# Antibody edits against the exodeoxyribonuclease 7 small subunit

The target is the exodeoxyribonuclease 7 small subunit from Candidatus Acetothermia bacterium.

Target sequence: MKIDEGLKQLEEITKRLEDENIPLEEAIELFEKGITIAAAIKESLDQAKLKVKQVLEKADGTFELSDFDLSQ

Starting antibody Fv, numbered sequentially along each chain: VH: EVKLVESGGGLVKPGGSLKLSCAASGFSLKFFDLSWVRQTADKRLEWVASIYFSEEISYSGSVKGRFTISRDIARNILYLQMSSLRSEDTAMYYCARERLLLGRFAYWGQGTLVTVSA VL: DVVVTQTPLSLPVSLGDQASISCRSSQSLLSYLGINALEWYLQKPGQSPKLLIYKASNRASGVPDRFSGSGSGTDFTLKISRVEAEDLGVYYCFQHLQLPLTFGGGTKLEIK

A model of the two together, with the target as the first chain:
Amino acid sequence: MKIDEGLKQLEEITKRLEDENIPLEEAIELFEKGITIAAAIKESLDQAKLKVKQVLEKADGTFELSDFDLSQ
Amino acid sequence: EVKLVESGGGLVKPGGSLKLSCAASGFSLKFFDLSWVRQTADKRLEWVASIYFSEEISYSGSVKGRFTISRDIARNILYLQMSSLRSEDTAMYYCARERLLLGRFAYWGQGTLVTVSA
Amino acid sequence: DVVVTQTPLSLPVSLGDQASISCRSSQSLLSYLGINALEWYLQKPGQSPKLLIYKASNRASGVPDRFSGSGSGTDFTLKISRVEAEDLGVYYCFQHLQLPLTFGGGTKLEIK
């Protein structure tokens, strides 16, 4: 999941949940969607943190080049 | 209570156009994945198109390029614009709503009949 | 395209009997998260389809416990432990792992 899209979806869900007139069944379903989206964002952040740790470990006394191809 | 009510079906000639509506109540359609599913006379079910909470859209290969799914959030209506209709498009058209992780088509309307005949 | 094939096409039963319907997928429906993207629907005469089972084995809200789904990957089964008159109609399996989303051809459950 793209993190910026997930954050936008969470913001929209939160605004809808703040509507005093929201049907209870809809509110429960949106809360479940929000939890699912938040979990996906957390997983994406955890993967990004792991990649940063890997780069820092390689930079502490060595530097490993990976294939980097921006052939546009 | 979640309700979906389709309308706009009818008799149309091959090559013609028709716009189906699905009026939603009991929820805001903006926040849910919505689909059109059709049933031919032989009782086969065929997924037609979906529009997602993400605003992405997907179509079955049999209708891509001819049908357009869309929605009016303010009026809470899902649409299916059908063009270049063929006899094989003759079917009962249902709209359906997901229940996240608990089913792709958890809620169905009553359907609206489209007949494509010369 | 993922093809899901149901057997039998017609299943005559007596009331109170057990019924069993098979659904086979041309590709595994097991996601990398260990979830089977397979659902079962029932369409009673004159009605719209209704969700019975999601994730291969989970009953939808309001579905009696005489309905059970089982299987994983490519082979799935819907069982009805004691058929009642209200269970008559056409049963469909449905996969949503890959686009296009596809239904099985249906199994008509009818009284002998």

Every structure and binding outcome here is computed, and none is measured.

## Round 1: VH Ser28→Tyr / Tyr107→His

What follows from an aromatic ring at VH 28 in CDR-H1 and a smaller ring at VH 107 in CDR-H3? Predicted affinity decreases. Neither the starting design nor this variant can be placed reliably on the target, so contacts cannot explain the difference.

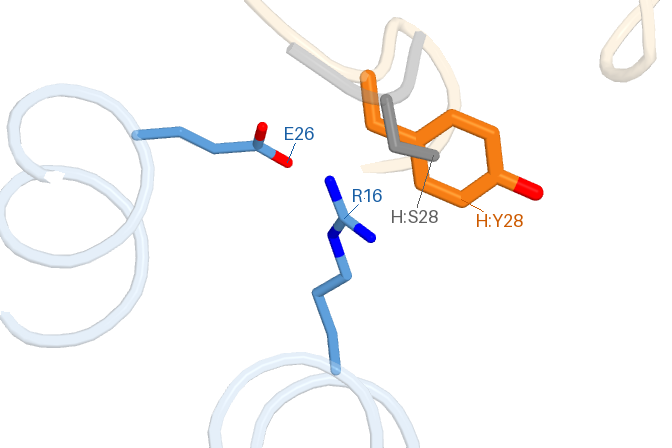
VH Ser28→Tyr near target Arg16 and Glu26, with the old side chain gray, the new one orange and target residues blue. Each close-up shows one of several predicted models, with close polar atoms joined by dashes; a bond that most other predictions lack is treated as absent in the text.

## Round 2: VH Ser28→Gly / Tyr107→Leu

What if the same positions take flexible glycine and aliphatic leucine? This variant also underperforms the starting design in silico. Both hydroxyl groups are gone, but with the pose still uncertain, no lost contact can be named.

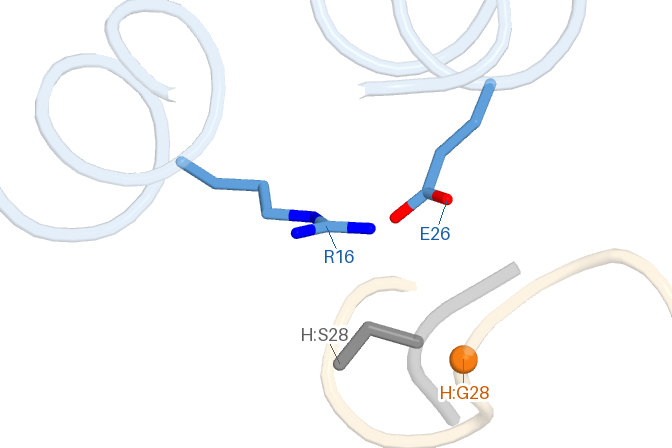
VH Ser28→Gly with target Arg16 and Glu26.

## Round 3: VH Phe32→Leu / Arg99→Gln

How does the antibody fare without a ring at VH 32 in CDR-H1 and a charge at VH 99 in CDR-H3? It is a poorer predicted binder. Its placement remains unresolved, and either edit could be responsible.

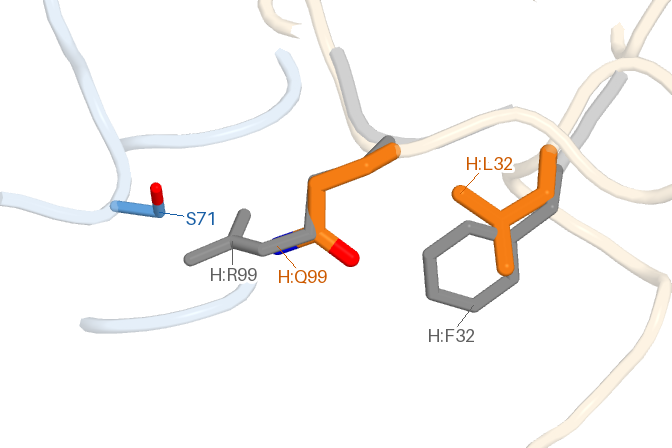
VH Phe32→Leu / Arg99→Gln with target Ser71, the old binder laid onto the new pose.

## Round 4: VH Phe31→Tyr / Phe53→Leu / Tyr107→Leu

Suppose VH 31 gains a hydroxyl while VH 53, in CDR-H2, and VH 107 become leucines? The result is expected to be a weaker binder. Aromatic surface shrinks in CDR-H2 and CDR-H3, though no dependable pose shows whether that is the cause.

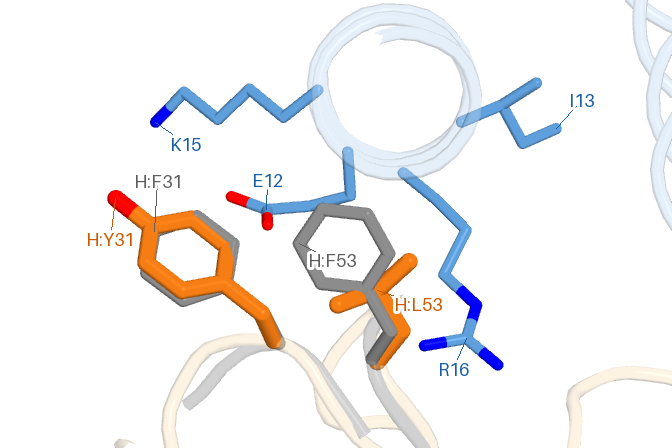
VH Phe31→Tyr / Phe53→Leu with target Glu12, Ile13, Lys15 and Arg16, the old binder laid onto the new pose.

## Round 5: VH Ser28→Gln

What does glutamine do alone at VH 28? Predicted affinity falls. Its amide reaches farther than serine's hydroxyl, but the model still finds no settled way to dock the antibody.

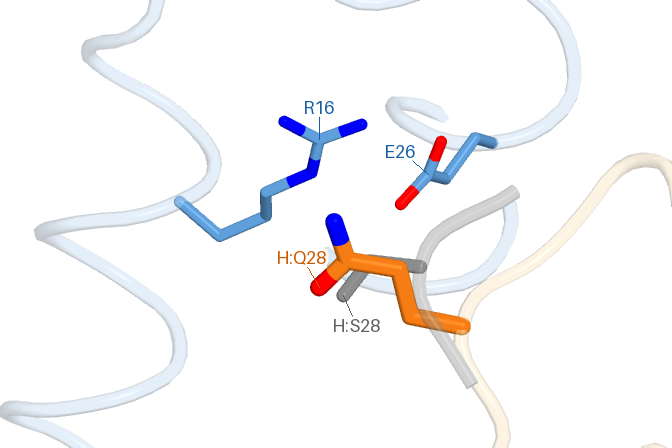
VH Ser28→Gln with target Arg16 and Glu26.

## Round 6: VH Phe31→Leu / Arg97→Phe

What about leucine at VH 31, with phenylalanine replacing the arginine at the base of CDR-H3? The pair underperforms in silico. A charged group becomes a hydrophobic ring, but there are no trustworthy contacts to interpret.

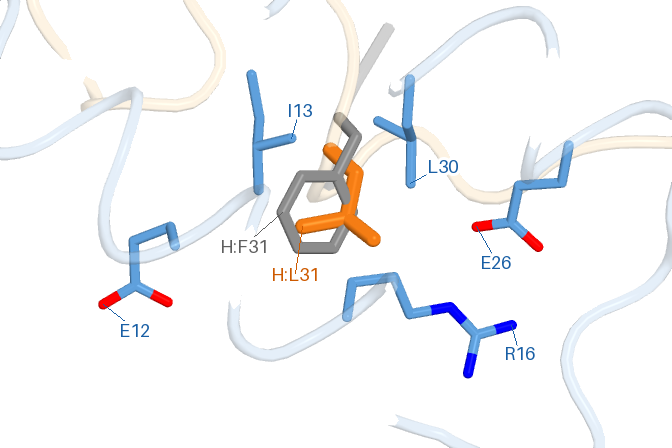
VH Phe31→Leu with target Glu12, Ile13, Arg16, Glu26 and Leu30.

## Round 7: VH Phe53→Met / Arg99→Thr / Leu100→Arg

What happens when VH 53 becomes methionine and CDR-H3's positive charge moves from VH 99 to 100? The variant is a poorer predicted binder. Net charge is unchanged, and the uncertain pose leaves the reason open.

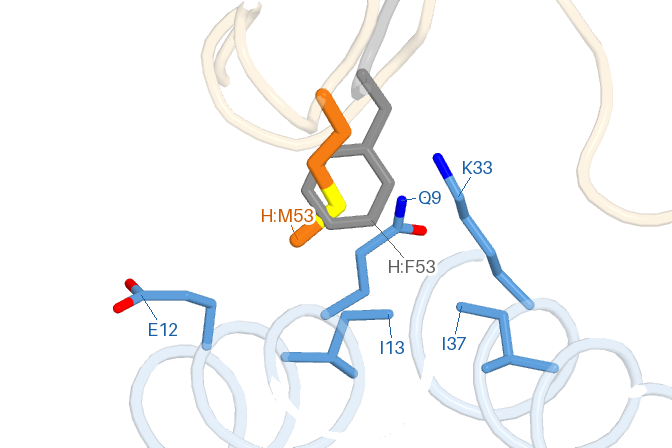
VH Phe53→Met with target Gln9, Glu12, Ile13, Lys33 and Ile37.

## Round 8: VH Phe32→Tyr / Arg99→Glu

And a hydroxyl at VH 32, with the charge reversed at VH 99? Predicted affinity decreases, so the starting design remains the best design so far. Added negative charge may suit this acidic target badly, although no reliable pose supports that inference.

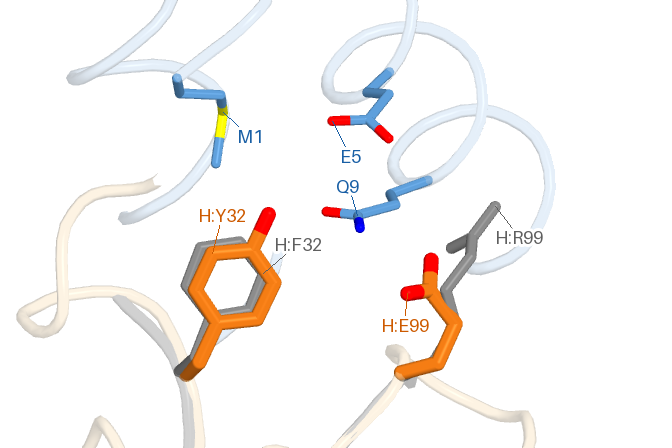
VH Phe32→Tyr / Arg99→Glu with target Met1, Glu5 and Gln9, the old binder laid onto the new pose.

## Round 9: VH Arg97→Lys

Does it matter which positive side chain occupies VH 97? It does: lysine gives a better predicted binder and is carried forward. A credible pose emerges, in which VH Lys97 forms a salt bridge with target Glu29. Since arginine carries the same charge, the likely difference is fit, with lysine's compact amino group more easily accommodated beside that carboxylate.

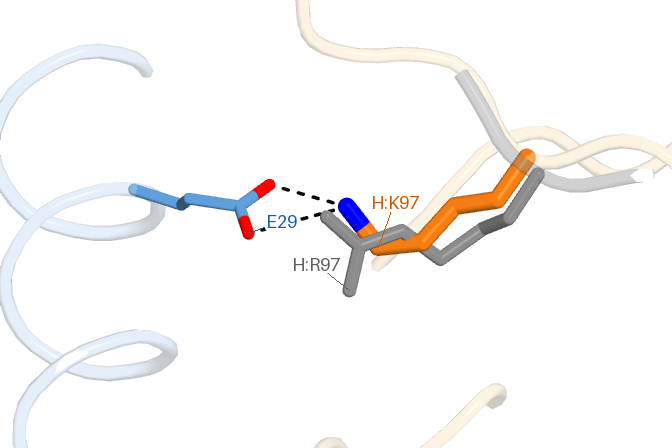
VH Arg97→Lys with target Glu29.

## Round 10: VH Gly26→Asp / Phe32→Ser

With VH Lys97 in place, what comes of aspartate at VH 26 and serine at VH 32? Predicted affinity decreases sharply, and the pose becomes uncertain. VH Phe32 lay against target Glu26, Glu29, Leu30 and Lys33, a surface serine is too small to cover. VH Gly26 grazed target Pro23 and Glu26, so aspartate there may also be repelled. Either edit could account for the drop.

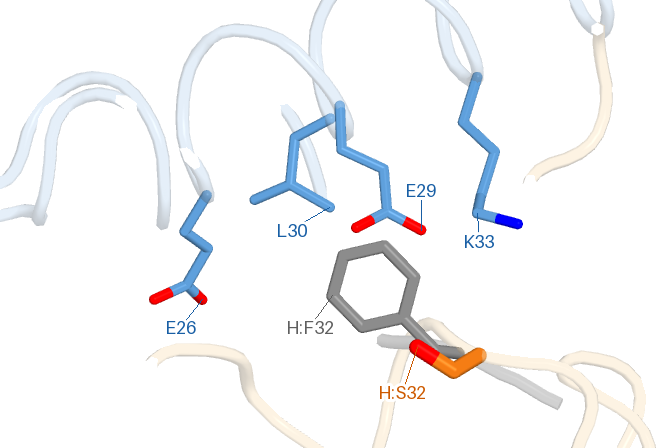
VH Phe32→Ser with target Glu26, Glu29, Leu30 and Lys33.

## Round 11: VH Ser28→Asp

How is a negative charge received at VH 28? The variant is expected to be a much weaker binder. The backbone of VH Ser28 made a hydrogen bond to target Glu26, and with aspartate the docking is no longer dependable. The backbone remains available, so repulsion between neighboring carboxylates is a plausible cause.

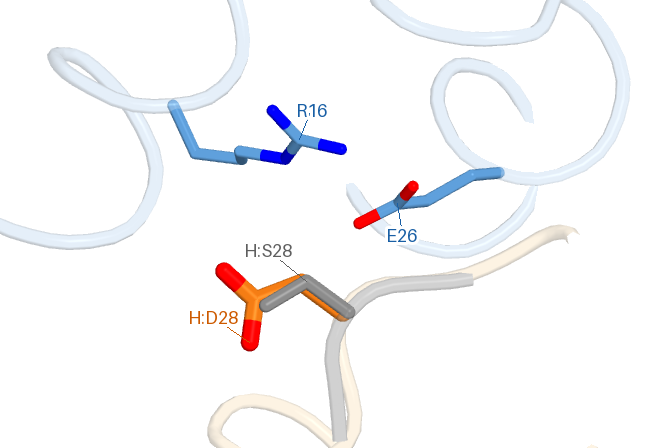
VH Ser28→Asp with target Arg16 and Glu26.

## Round 12: VH Phe31→Arg / Phe53→Tyr

What if both of these phenylalanines become more polar? The design underperforms by a wide margin in silico and loses its defined pose. VH Phe31 rested on target Glu12, Arg16 and Leu30, and VH Phe53 on target Gln9, Glu12, Ile13 and Lys33. The new arginine may be repelled by target Arg16, or the hydroxyl may fit poorly near target Ile13; the pairing cannot separate these effects.

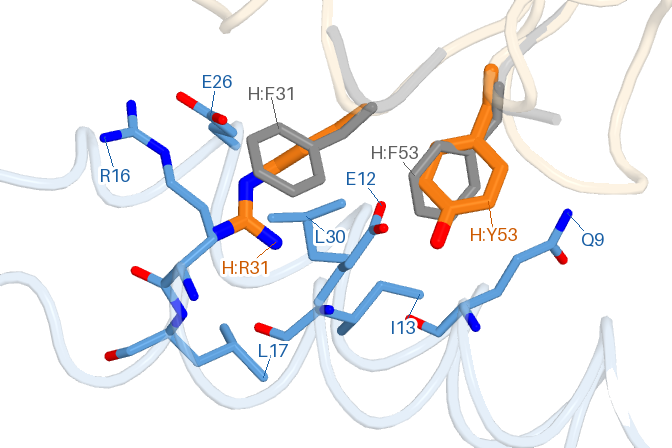
VH Phe31→Arg / Phe53→Tyr with target Gln9, Glu12, Ile13, Arg16, Leu17, Glu26 and Leu30, the variant laid onto the earlier design's pose.

## Round 13: VH Phe27→Ile

How does isoleucine compare with phenylalanine at VH 27? It makes a poorer predicted binder, with no reliable placement. The ring leaned against target Glu26, and a shorter, branched side chain may miss that contact or support CDR-H1 differently.

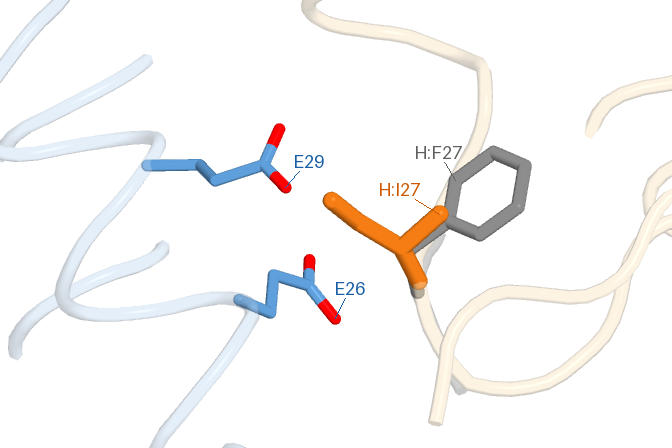
VH Phe27→Ile with target Glu26 and Glu29.

## Round 14: VH Gly26→Asn

What does a neutral amide do at VH 26? Predicted affinity is essentially unchanged, and the edit is not kept. Like glycine, asparagine only brushes target Pro23 and Glu26, suggesting spare room at this edge. VH Phe31 picks up target Ile13 without evident benefit.

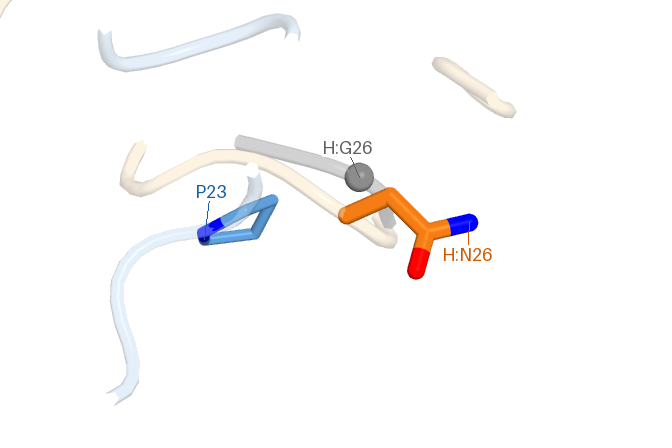
VH Gly26→Asn with target Pro23.

## Round 15: VH Ser58→Asp / VL Leu33→Lys

What follows from an acid in CDR-H2 and a base in CDR-L1? Predicted affinity increases greatly, and both edits join the best design so far. VH 58 makes no lasting target contact before or after. VL Leu33 made none either, whereas VL Lys33 just reaches the oppositely charged target Glu43.

Elsewhere, VH Phe31 gains contact with target Ile13, and VH Arg99 forms a salt bridge with target Glu29. The gain may reflect better seating of the whole antibody, and neither edit can be credited alone.

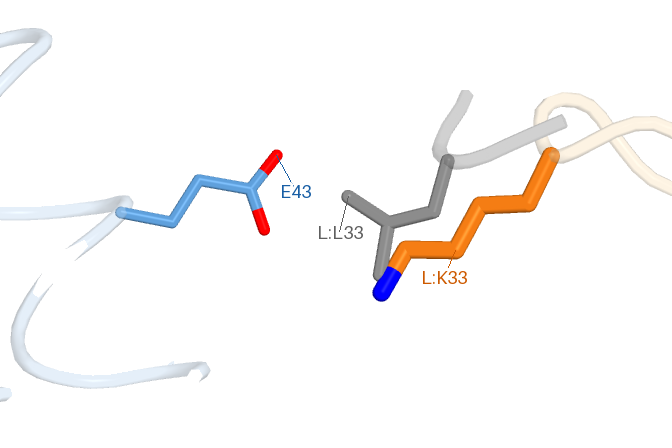
VL Leu33→Lys with target Glu43.

## Round 16: VH Ser28→Gln / Lys30→Tyr / Leu100→Thr

How does glutamine at VH 28 fare alongside tyrosine at VH 30 and threonine at VH 100? The combination outperforms the best design so far in silico, and all three edits are kept. VH 28 trades its backbone hydrogen bond with target Glu26 for contact with target Arg16. Where VH Lys30 only skimmed target Glu12, tyrosine lies against it and forms a hydrogen bond. VH Thr100 retains leucine's contacts with target Lys33 and Thr36.

The interface also shifts. VH Asp33 forms a salt bridge with target Lys33, VH Phe53 reaches target Ile37, and VH Tyr107 hydrogen-bonds to target Glu29, while VH Phe27 and Phe32 leave target Glu26. Glutamine alone lowered predicted affinity in round 5, so either its effect depends on context or its companions outweigh it.

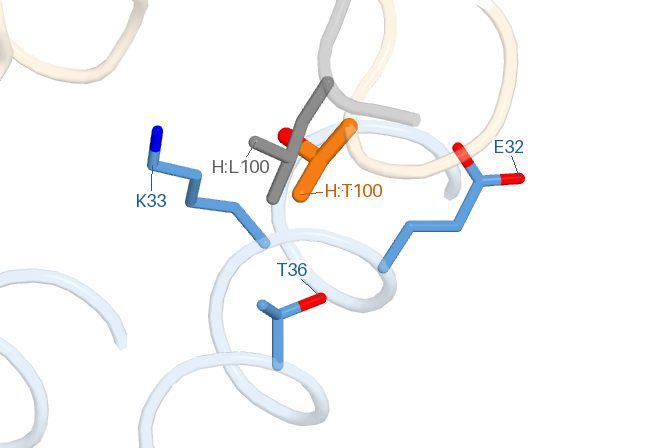
VH Leu100→Thr with target Glu32, Lys33 and Thr36.

## Round 17: VH Ala106→Tyr / VL Ser31→Asp

What do a large ring in CDR-H3 and an acid in CDR-L1 bring? The variant performs about equally in silico and is set aside. Neither position engages the target steadily, before or after. VH Phe27 regains contact with target Glu26 and the VH Gln28 backbone hydrogen-bonds to it, but extra contacts need not raise predicted affinity.

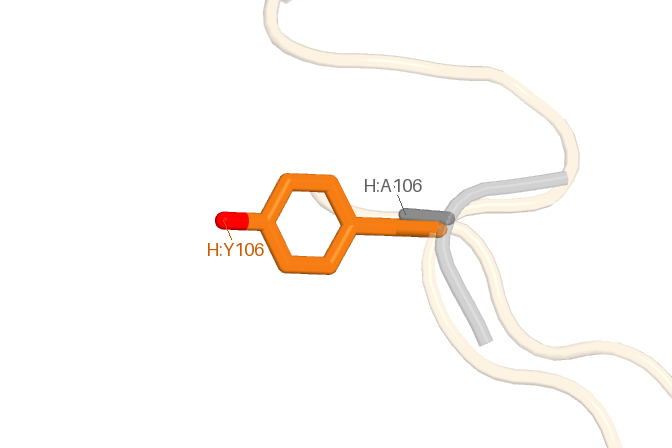
VH Ala106→Tyr, with no target residue close enough to draw.

## Round 18: VH Leu29→Ile / VL Ala37→Leu / VL His96→Phe

What about these hydrophobic replacements in CDR-H1, CDR-L1 and CDR-L3? Predicted affinity holds level, and none is adopted. Old and new side chains alike lack persistent target contacts, which probably explains the indifference.

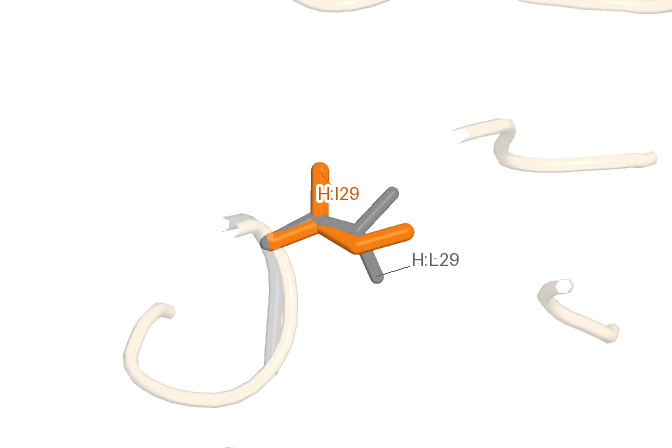
VH Leu29→Ile, with no target residue close enough to draw.

## What the target wants from a binder

The best design overall comes from round 16 and carries VH Ser28→Gln / Lys30→Tyr / Ser58→Asp / Arg97→Lys / Leu100→Thr and VL Leu33→Lys. It is expected to be a much stronger binder than the starting design, with moderate confidence in its modelled interface.

Final sequences: VH: EVKLVESGGGLVKPGGSLKLSCAASGFQLYFFDLSWVRQTADKRLEWVASIYFSEEIDYSGSVKGRFTISRDIARNILYLQMSSLRSEDTAMYYCAKERTLLGRFAYWGQGTLVTVSA VL: DVVVTQTPLSLPVSLGDQASISCRSSQSLLSYKGINALEWYLQKPGQSPKLLIYKASNRASGVPDRFSGSGSGTDFTLKISRVEAEDLGVYYCFQHLQLPLTFGGGTKLEIK

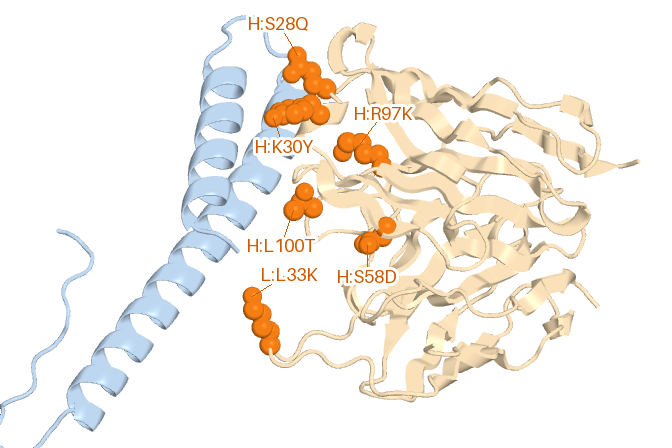
The whole final complex, with the target pale blue, the binder pale orange and side chains that differ from the start as orange spheres.

The predictions favor matched charges along the target's helices. Target Glu29 takes salt bridges from VH Lys97 and Arg99 and a hydrogen bond from VH Tyr107, and VH 97 does better with lysine than arginine. VH Arg99 also pairs with target Glu32. Target Lys33 is met by the acids VH Asp33 and Glu98, and in the final model VL Lys33 forms a salt bridge with target Glu43.

They also favor keeping phenylalanine at VH 31, 32 and 53, which together cover target Ile13, Leu30, Ile37 and neighboring polar side chains, though these positions were only edited in combinations. Around them, neutral polar residues fit: VH Gln28 against target Arg16, VH Tyr30 at target Glu12 and VH Thr100 beside target Thr36.

The predictions argue against aspartate at VH 28 near target Glu26, isoleucine at VH 27, and combinations that replace the central phenylalanines, VH Arg99 or VH Tyr107. Adding bulk at positions that do not reach the target brings no predicted gain.